The target was large ribosomal subunit protein uL22, from candidate-phyla bacteria: MQAVAHTKYTRISSKKAVIVADLVRGMSIPEALNTLQFTPKKAARILYKLVHSATSNAISKIGETKLTEDDFIIKEIRVNGGPMIKRNQPRARGRAFLIRKRMSHITVVVETK

The starting binder was an antibody Fv, numbered here sequentially along each chain: VH: EVQLVESGGGLIQPGGSLRLSCVVSGFTFSKYLMSWIRQAPGKGLEWVSVINSSGSAHYADSVKGRFTISRDSSQNTLYLQMNSLRAEDTAVYYCARYNFKFDAWGQGTLVTVSS VL: DIQMTQSPSPLSASVGDRVTITCQASQDIEDGLNWYQQKPGKAPKLLIHDATELHAGVPSRFSGSGSGTDFTFTISSLQPEDIATYYCQQADDYPLTFGGGTKVEIK

Predicted complex (target, then binder):
């Protein structure tokens, strides 16, 4: 049994997101969530929410009251590049400078053990 | 019901040591990172340390090298070993569980570092 | 380190007023911001996580908004029991950091 969660236009570069995805790919859900919570990378919080969402979707889809996060593994994580956005960041005395923000599209697939 | 109970606070002289304990119940201890947060009298909240289930930790710069966080899964207990205490370490120390948010806190234990 | 700047502090308002507290991060933290309430002599209590998500059991008069660097916490109609200090906290990077707090008082 599989379930999926997606996020699009996430404000993180695909390169940075892949580094964190590689840490947890193939892990059990409890192990992955614990790893992500300890990882001091922006993508870790993003992936945490996706993994948690995909697992909740799987539990809801099956409808079994006895299934928990312990019963799932990460089957797949896909990270694709999205558009870059450009934005001015305010600084002291109202000055701004151009900042370029990369984006990603991330998919997490979980499945029963 | 989720409970976190700190103990081990007290009055200590500068340069001294204390060990704080936090006994937890009502949740699966191994599923969460555990953290210490402190609050000096009349001041704001300051994060101190966090530990994962494998025993790896992060520390605030103000306590690195002096404080050691640890956990004992068999006792459902979180510890903070505080060495080389300074007056600025005087605070209420809270135990909290962490999962990108601090959603459960103990009531705190007071540490006073004074001559 | 990510610095969190909170304003105003302190704040006085009347029962029934809309109260707004702001929090600014020194770098982009997306939605990695939490809000806590602390009453005198008590431990903090989580109200809002991930910038906008109401924690279970928290009254709906509390809300959060914002993303990136600028965040707002709102009490839609201040109640007497809302006298407390409110803290923002970023969960984007270690060290975890709190704002300086906003003490809300009834005038």
């Amino acid at each position: 049994m599989q379930a999926v969660a997606h996020t699009k236009y996430t404000r993180i570069s695909s390169k940075k997101a892949v580094i964190v995805a590689d840490l947890v790919r193939g892990m059990s859900i409890p192990e992955a969530l614990n790893t992500l919570q300890f990882t001091p990378k922006k993508a870790a919080r993003i992936l945490y929410k996706l993994v948690h969402s995909a697992t909740s979707n799987a539990i809801s889809k099956i409808g079994e009251t006895k299934l928990t996060e312990d019963d799932f593994i990460i089957k797949e994580i896909r990270v694709n590049g999205g558009p870059m956005i450009k934005r001015n960041q305010p600084r002291a005395r109202g000055r701004a400078f151009l900042i370029r923000k990369r984006m990603s599209h991330i998919t997490v697939v979980v499945e029963t053990k | 019901e989720v409970q976190l109970v700190e103990s081990g606070g007290g009055l200590i002289q500068p340069g001294g040591s204390l060990r704080l304990s936090c006994v937890v119940s009502g949740f699966t201890f191994s599923k969460y990172l555990m953290s210490w947060i402190r609050q000096a009298p009349g001041k704001g909240l300051e994060w101190v340390s966090v530990i994962n289930s494998s025993g790896s930790a992060h520390y605030a710069d103000s306590v690195k090298g002096r404080f050691t966080i640890s956990r004992d899964s068999s006792q459902n207990t979180l510890y903070l070993q505080m060495n080389s205490l300074r007056a600025e370490d005087t605070a209420v120390y809270y135990c909290a569980r962490y999962n990108f948010k601090f959603d459960a806190w103990g009531q705190g234990t007071l540490v006073t570092v004074s001559s | 380190d990510i610095q969190m700047t909170q304003s105003p502090s302190p704040l006085s308002a009347s029962v029934g007023d809309r109260v707004t507290i702001t929090c600014q991060a020194s770098q982009d933290i997306e939605d990695g911001l939490n809000w806590y309430q602390q009453k005198p002599g008590k431990a903090p209590k989580l109200l809002i996580h991930d910038a906008t998500e109401l924690h279970a059991g928290v009254p709906s008069r509390f809300s959060g908004s914002g993303s990136g660097t600028d965040f707002t916490f709102t009490i839609s109609s201040l109640q007497p029991e809302d006298i407390a200090t409110y803290y923002c906290q970023q969960a984007d990077d270690y060290p975890l950091t709190f704002g300086g707090g906003t003490k809300v008082e009834i005038k």

The site ran from a helix bearing the target's Asn34, Leu36, Gln37 and Phe38, through a loop with Pro40 and Lys41, to a helix bearing Lys42, Arg45, Tyr48 and Lys49. The heavy chain lay mainly against the uncharged residues, while acidic light-chain side chains faced the basic ones. All structures and binding effects here were model predictions, and experiments might show otherwise. Each step was made on the best design so far, called the parent.

The first step put methionine in place of light-chain Ala91, which only grazed the target's Arg45. Predicted binding was stronger, and this design became the parent. Methionine packed against Arg45, probably because it could reach the arginine's aliphatic stem. Contacts shifted elsewhere too: heavy-chain Lys31 traded the target's Asp70 for Glu69, and both it and heavy-chain Asn99 gained hydrogen bonds to Gln37.

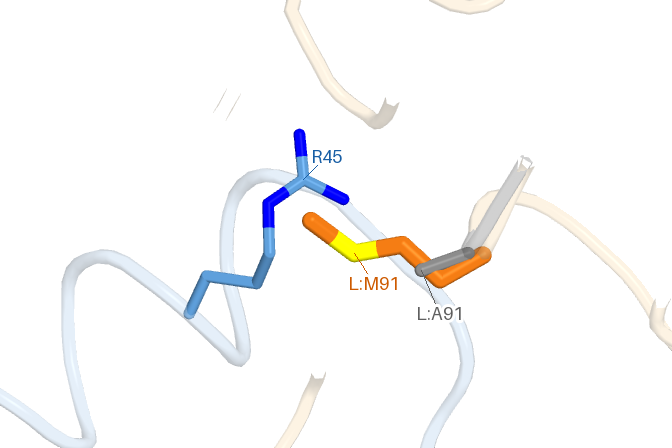
Methionine in place of light-chain Ala91 near Arg45, with the old side chain in gray (overlaid on the new pose), the new one in orange and target residues in blue. Dashes in these pictures mark polar contacts in a single prediction; the text counts only contacts that most of the models share.

Next came threonine in place of light-chain Asp50, which formed salt bridges with the target's Arg45 and Lys49, and glycine in place of light-chain Tyr94, which packed on Pro40 and hydrogen-bonded to the Phe38 backbone. The calculation strongly disfavored the pair. No reliable pose emerged, so the lost charge, the lost ring or both could have been responsible.

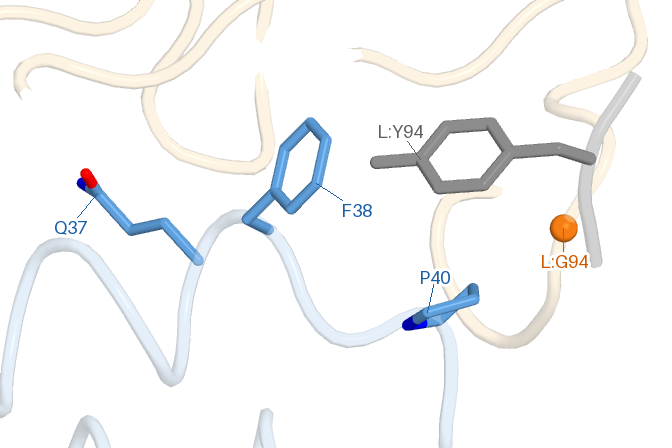
Glycine in place of light-chain Tyr94, with the target's Gln37, Phe38 and Pro40.

The third step placed tryptophan at light-chain Asp92, a residue in slight contact with the target's Pro40 and Arg45. Predicted binding weakened. Tryptophan packed on Lys42, while light-chain Asp31 stopped doing so. The new packing may have been poor compensation for removing an acid beside a basic surface.

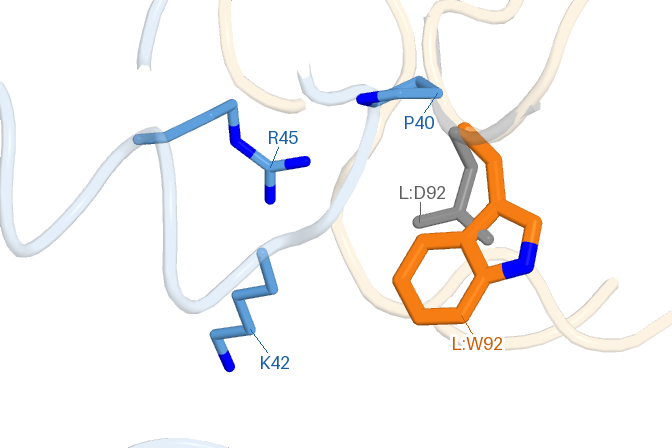
Tryptophan in place of light-chain Asp92, with the target's Pro40, Lys42 and Arg45.

Tryptophan was then tried in place of light-chain Asp31, which packed on the target's Lys42 and paired with Arg45. This was disfavored by the calculation. The ring lay against Ile46 instead, and light-chain Glu30 lost its salt bridge to Lys16. Charge pairing seemed worth more here than a hydrophobic contact.

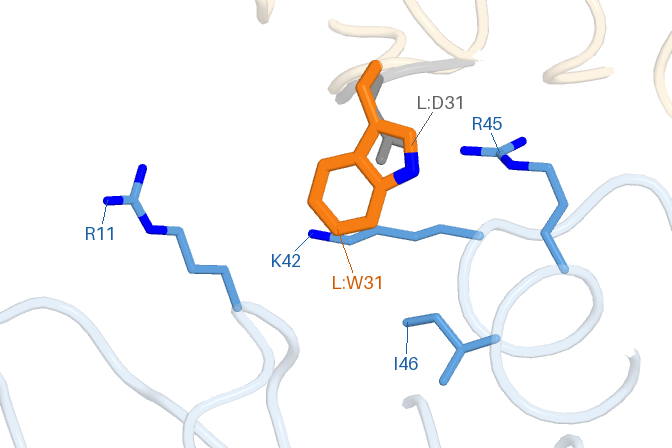
Tryptophan in place of light-chain Asp31, with the target's Arg11, Lys42, Arg45 and Ile46.

The fifth step put isoleucine in place of heavy-chain Phe100, whose ring nestled among the target's Leu36, Gln37, Ala44, Arg45 and Tyr48. Predicted binding was much weaker. Isoleucine kept only the Tyr48 contact, suggesting that a short, branched side chain could not fill the space between the helices.

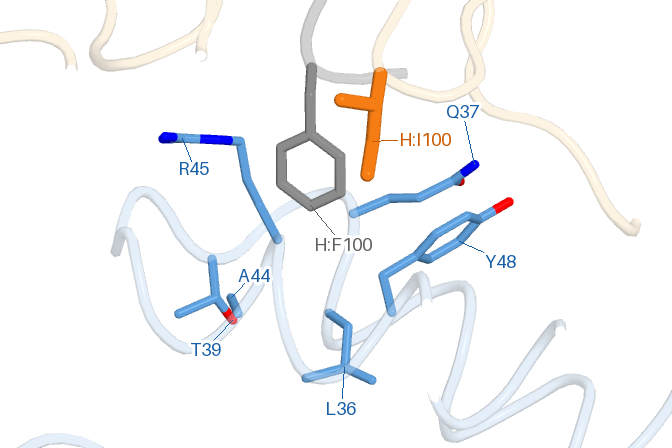
Isoleucine in place of heavy-chain Phe100, with the target's Leu36, Gln37, Ala44, Arg45 and Tyr48.

The sixth step combined three light-chain mutations: tryptophan in place of Ile29, aspartate in place of Met91 and isoleucine in place of Asp92. Ile29 had no consistent target contact, Met91 packed on Arg45, and Asp92 brushed Pro40 and Arg45. The combination was heavily disfavored by the calculation. Trp29 found no steady partner, although Asp91 formed a salt bridge with Arg45 and Ile92 packed on Lys42 and Arg45. Heavy-chain Lys31 and Asn99 lost their hydrogen bonds to Gln37, which may have contributed, but no single mutation could be blamed.

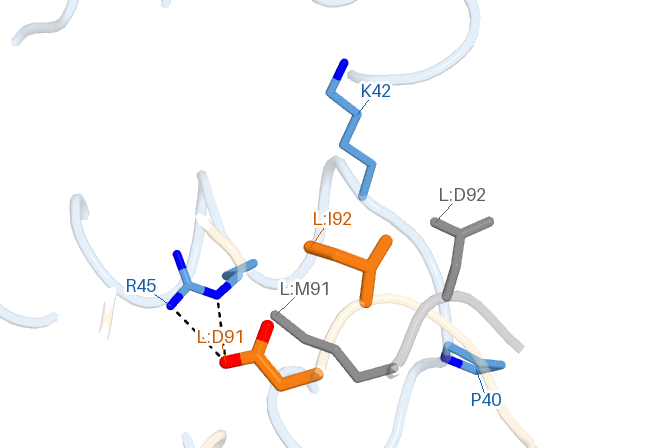
Aspartate in place of light-chain Met91 and isoleucine in place of light-chain Asp92, with the target's Pro40, Lys42 and Arg45.

Tyrosine in place of heavy-chain Leu33, which rested on the target's Gln37 and Phe38, was next paired with threonine in place of light-chain Ile29, which had no steady partner. Predicted binding fell sharply. The model could not place this binder with confidence, leaving no contacts to explain the loss.

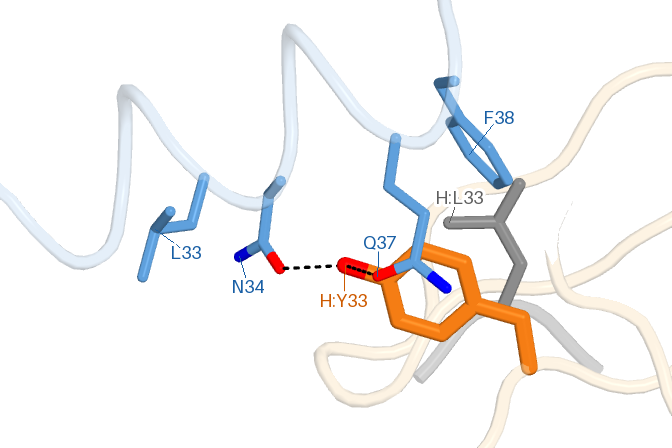
Tyrosine in place of heavy-chain Leu33, with the target's Leu33, Asn34, Gln37 and Phe38.

The eighth step put leucine in place of heavy-chain Phe100, the ring spanning the target's Leu36, Gln37, Ala44, Arg45 and Tyr48. The result was weaker predicted binding. Leucine held Gln37, Arg45 and Tyr48 but missed Leu36 and Ala44. Its intermediate coverage fitted a smaller penalty than isoleucine's, and suggested that hydrophobicity needed the right shape here.

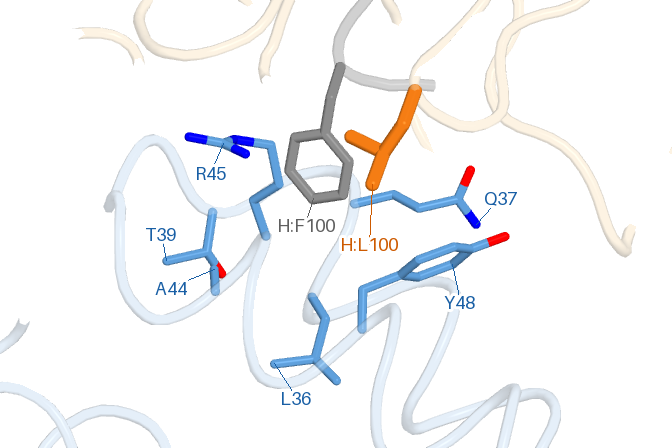
Leucine in place of heavy-chain Phe100, with the target's Leu36, Gln37, Ala44, Arg45 and Tyr48.

Tyrosine in place of heavy-chain Leu33, the residue lying on the target's Gln37 and Phe38, was then tested alone. The calculation strongly disfavored it. Tyrosine kept that packing and added hydrogen bonds to Asn34, while heavy-chain Lys31 lost Gln37 and Glu69. The larger ring may have disturbed the loop's fit, and this mutation could have accounted for the seventh step's result by itself.

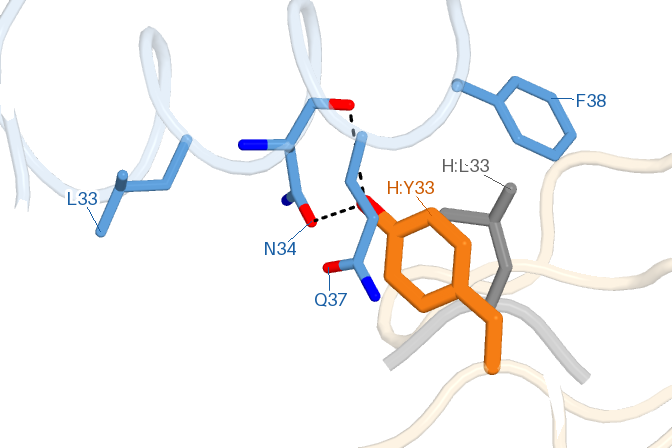
Tyrosine as the sole mutation, in place of heavy-chain Leu33, with the target's Leu33, Asn34, Gln37 and Phe38.

The tenth step introduced alanine in place of heavy-chain Ser53, lysine in place of heavy-chain Asn99 and tyrosine in place of light-chain Met91. Ser53 hydrogen-bonded to the target's Asn34, Asn99 hydrogen-bonded to Gln37 and packed on it and Tyr48, and Met91 lay on Arg45. Predicted binding came out weaker. Lys99 kept the packing and moved its hydrogen bond to Tyr48, but Ala53 and Tyr91 hardly reached their partners. Either loosened contact, or the added positive charge, might have been the cause.

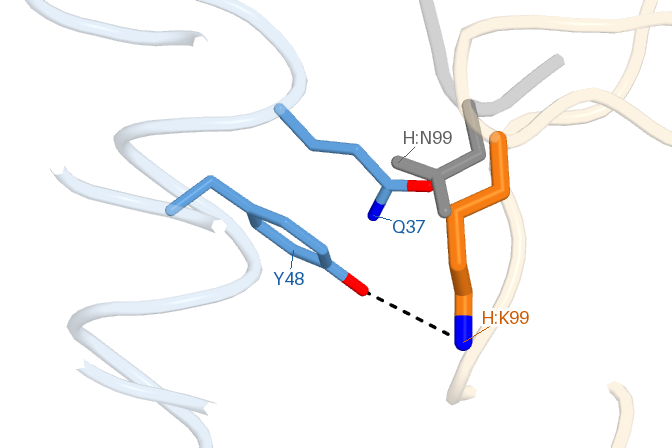
Lysine in place of heavy-chain Asn99, with the target's Gln37 and Tyr48.

Leucine in place of heavy-chain Tyr32 followed, together with glutamate in place of light-chain Asp93. The old residues only skimmed the target's Gln37 and Pro40, respectively. The calculation disfavored this design. Both replacements stayed peripheral, with Glu93 also grazing Lys41. The cost may have been indirect, since heavy-chain Lys31 lost Glu69 and heavy-chain Phe100 lost Leu36.

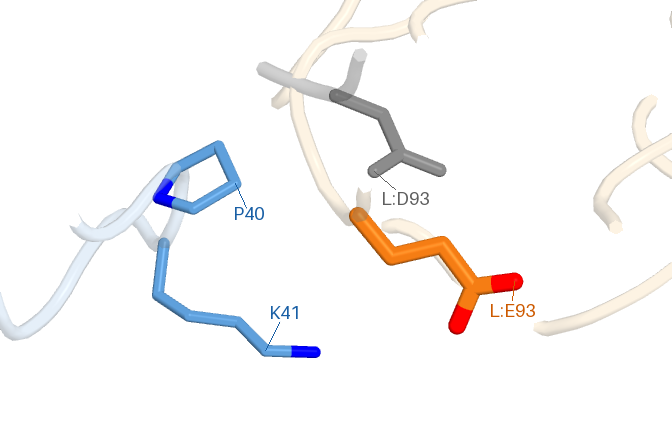
Glutamate in place of light-chain Asp93, with the target's Pro40 and Lys41.

The twelfth step put arginine in place of light-chain Glu30 and asparagine in place of light-chain Asp31. Both acids packed on the target's Lys42, with Glu30 bridging to Lys16 and Asp31 to Arg45. Binding was predicted to be weaker. Arg30 made only glancing contacts with Arg11, Lys42 and Ile46, and Asn31 offered Arg45 a hydrogen bond. Making this loop more positive probably suited the basic surface poorly.

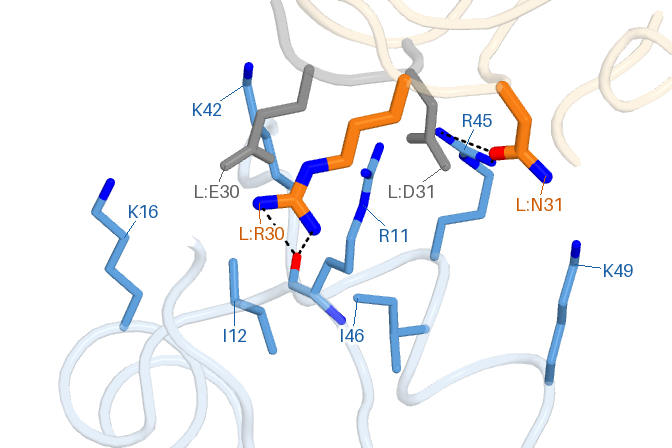
Arginine in place of light-chain Glu30 and asparagine in place of light-chain Asp31, with target residues including Lys16, Lys42 and Arg45.

Phenylalanine in place of heavy-chain Tyr32 was then combined with glutamine in place of light-chain Asp93, at the positions that skimmed the target's Gln37 and Pro40. Predicted binding was essentially unchanged, and the parent was kept. The contacts remained just as faint, so neither the hydroxyl nor the charge appeared essential in this parent.

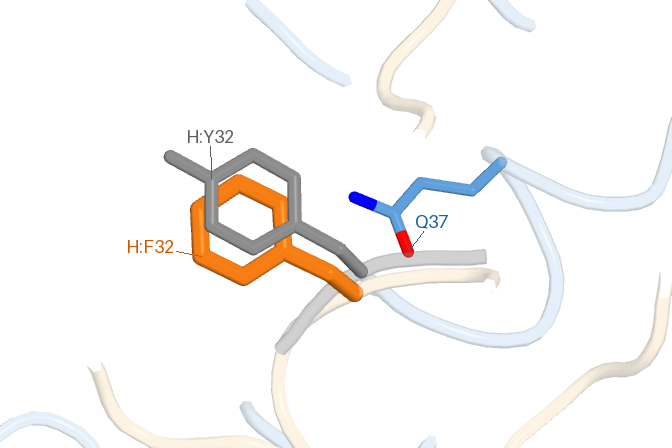
Phenylalanine in place of heavy-chain Tyr32, with the target's Gln37.

The fourteenth step brought leucine in place of heavy-chain Asn99, glutamate in place of light-chain Asp92 and tryptophan in place of light-chain Tyr94. Asn99 hydrogen-bonded to the target's Gln37 and packed on it and Tyr48, and Asp92 brushed Pro40 and Arg45. Tyr94 lay on Pro40 and hydrogen-bonded to the Phe38 backbone. The calculation favored the set, and all three were carried forward. Leu99 kept the packing without the hydrogen bond. Glu92 formed a salt bridge with Arg45, packed on Lys41, and made backbone-involving hydrogen bonds with Lys41 and Lys42. Trp94 kept tyrosine's contacts and added packing on Phe38. The longer acid and broader ring plausibly helped, though their shares could not be separated.

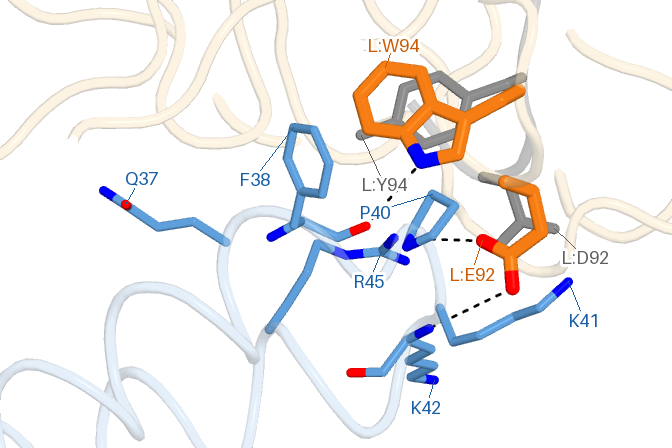
Glutamate in place of light-chain Asp92 and tryptophan in place of light-chain Tyr94, with target residues including Phe38, Pro40, Lys41, Lys42 and Arg45.

On this parent, aspartate was tried in place of heavy-chain Asn52, which packed on the target's Phe38, along with tryptophan in place of heavy-chain Phe100, now touching Gln37, Arg45 and Tyr48. Predicted binding was weaker. Asp52 added packing and a hydrogen bond with Asn34, and Trp100 extended to Leu36 and Ala44, but light-chain Glu92 lost its packing on Lys41. These mostly richer contacts did not explain the outcome.

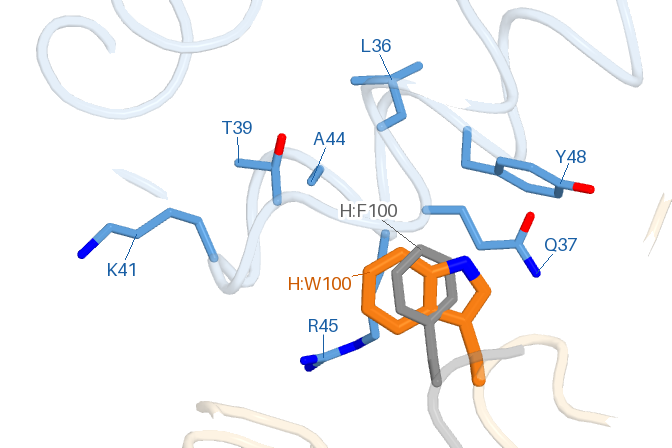
Tryptophan in place of heavy-chain Phe100, with target residues including Leu36, Gln37, Ala44, Arg45 and Tyr48.

The sixteenth step put leucine in place of heavy-chain Ser53, which hydrogen-bonded to the target's Asn34, and glutamine in place of light-chain Met91, which packed on Arg45. Predicted binding strengthened, and both mutations were kept. Leu53 packed on Asn34 and hydrogen-bonded to it through its own backbone, while the Gln91 backbone hydrogen-bonded to Arg45. Heavy-chain Phe100 regained Ala44 and light-chain Asp93 paired with Lys41, although light-chain Glu92 lost its bond to Lys42. The gain may have come from either mutation or from this wider settling.

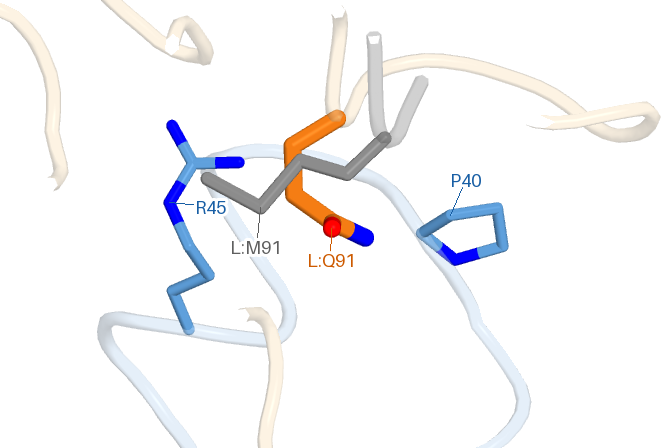
Glutamine in place of light-chain Met91, with the target's Pro40 and Arg45.

That design was the best overall, with a confidently modelled interface and much stronger predicted binding than the start. It carried heavy-chain Leu53 and Leu99 and light-chain Gln91, Glu92 and Trp94: VH: EVQLVESGGGLIQPGGSLRLSCVVSGFTFSKYLMSWIRQAPGKGLEWVSVINLSGSAHYADSVKGRFTISRDSSQNTLYLQMNSLRAEDTAVYYCARYLFKFDAWGQGTLVTVSS VL: DIQMTQSPSPLSASVGDRVTITCQASQDIEDGLNWYQQKPGKAPKLLIHDATELHAGVPSRFSGSGSGTDFTFTISSLQPEDIATYYCQQQEDWPLTFGGGTKVEIK

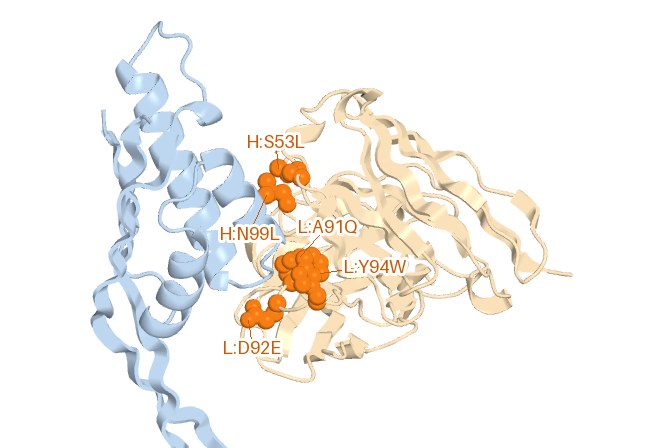
The final complex, with the target in pale blue, the binder in pale orange and the side chains that differed from the start as orange spheres.

On the heavy chain, the predictions favored phenylalanine at position 100, among the target's Leu36, Gln37, Ala44, Arg45 and Tyr48, and leucine at 33, against Gln37 and Phe38. Leucines at 53 and 99, on Asn34 and on Gln37 and Tyr48, were favored as parts of combinations. On the light chain, the favored designs had an aromatic ring at 94 over Pro40 and acids at 30, 31, 50 and 92 facing Lys16, Lys41, Lys42 and Arg45. Position 91, beside Arg45, did best with a long, uncharged side chain, methionine or glutamine. The calculation argued against aliphatic replacements for heavy-chain Phe100, tyrosine at heavy-chain 33, tryptophan at light-chain 31 or 92, and stripping negative charge from light-chain 30 and 31. New contacts alone were a poor guide, since several designs gained them and still lost predicted binding strength.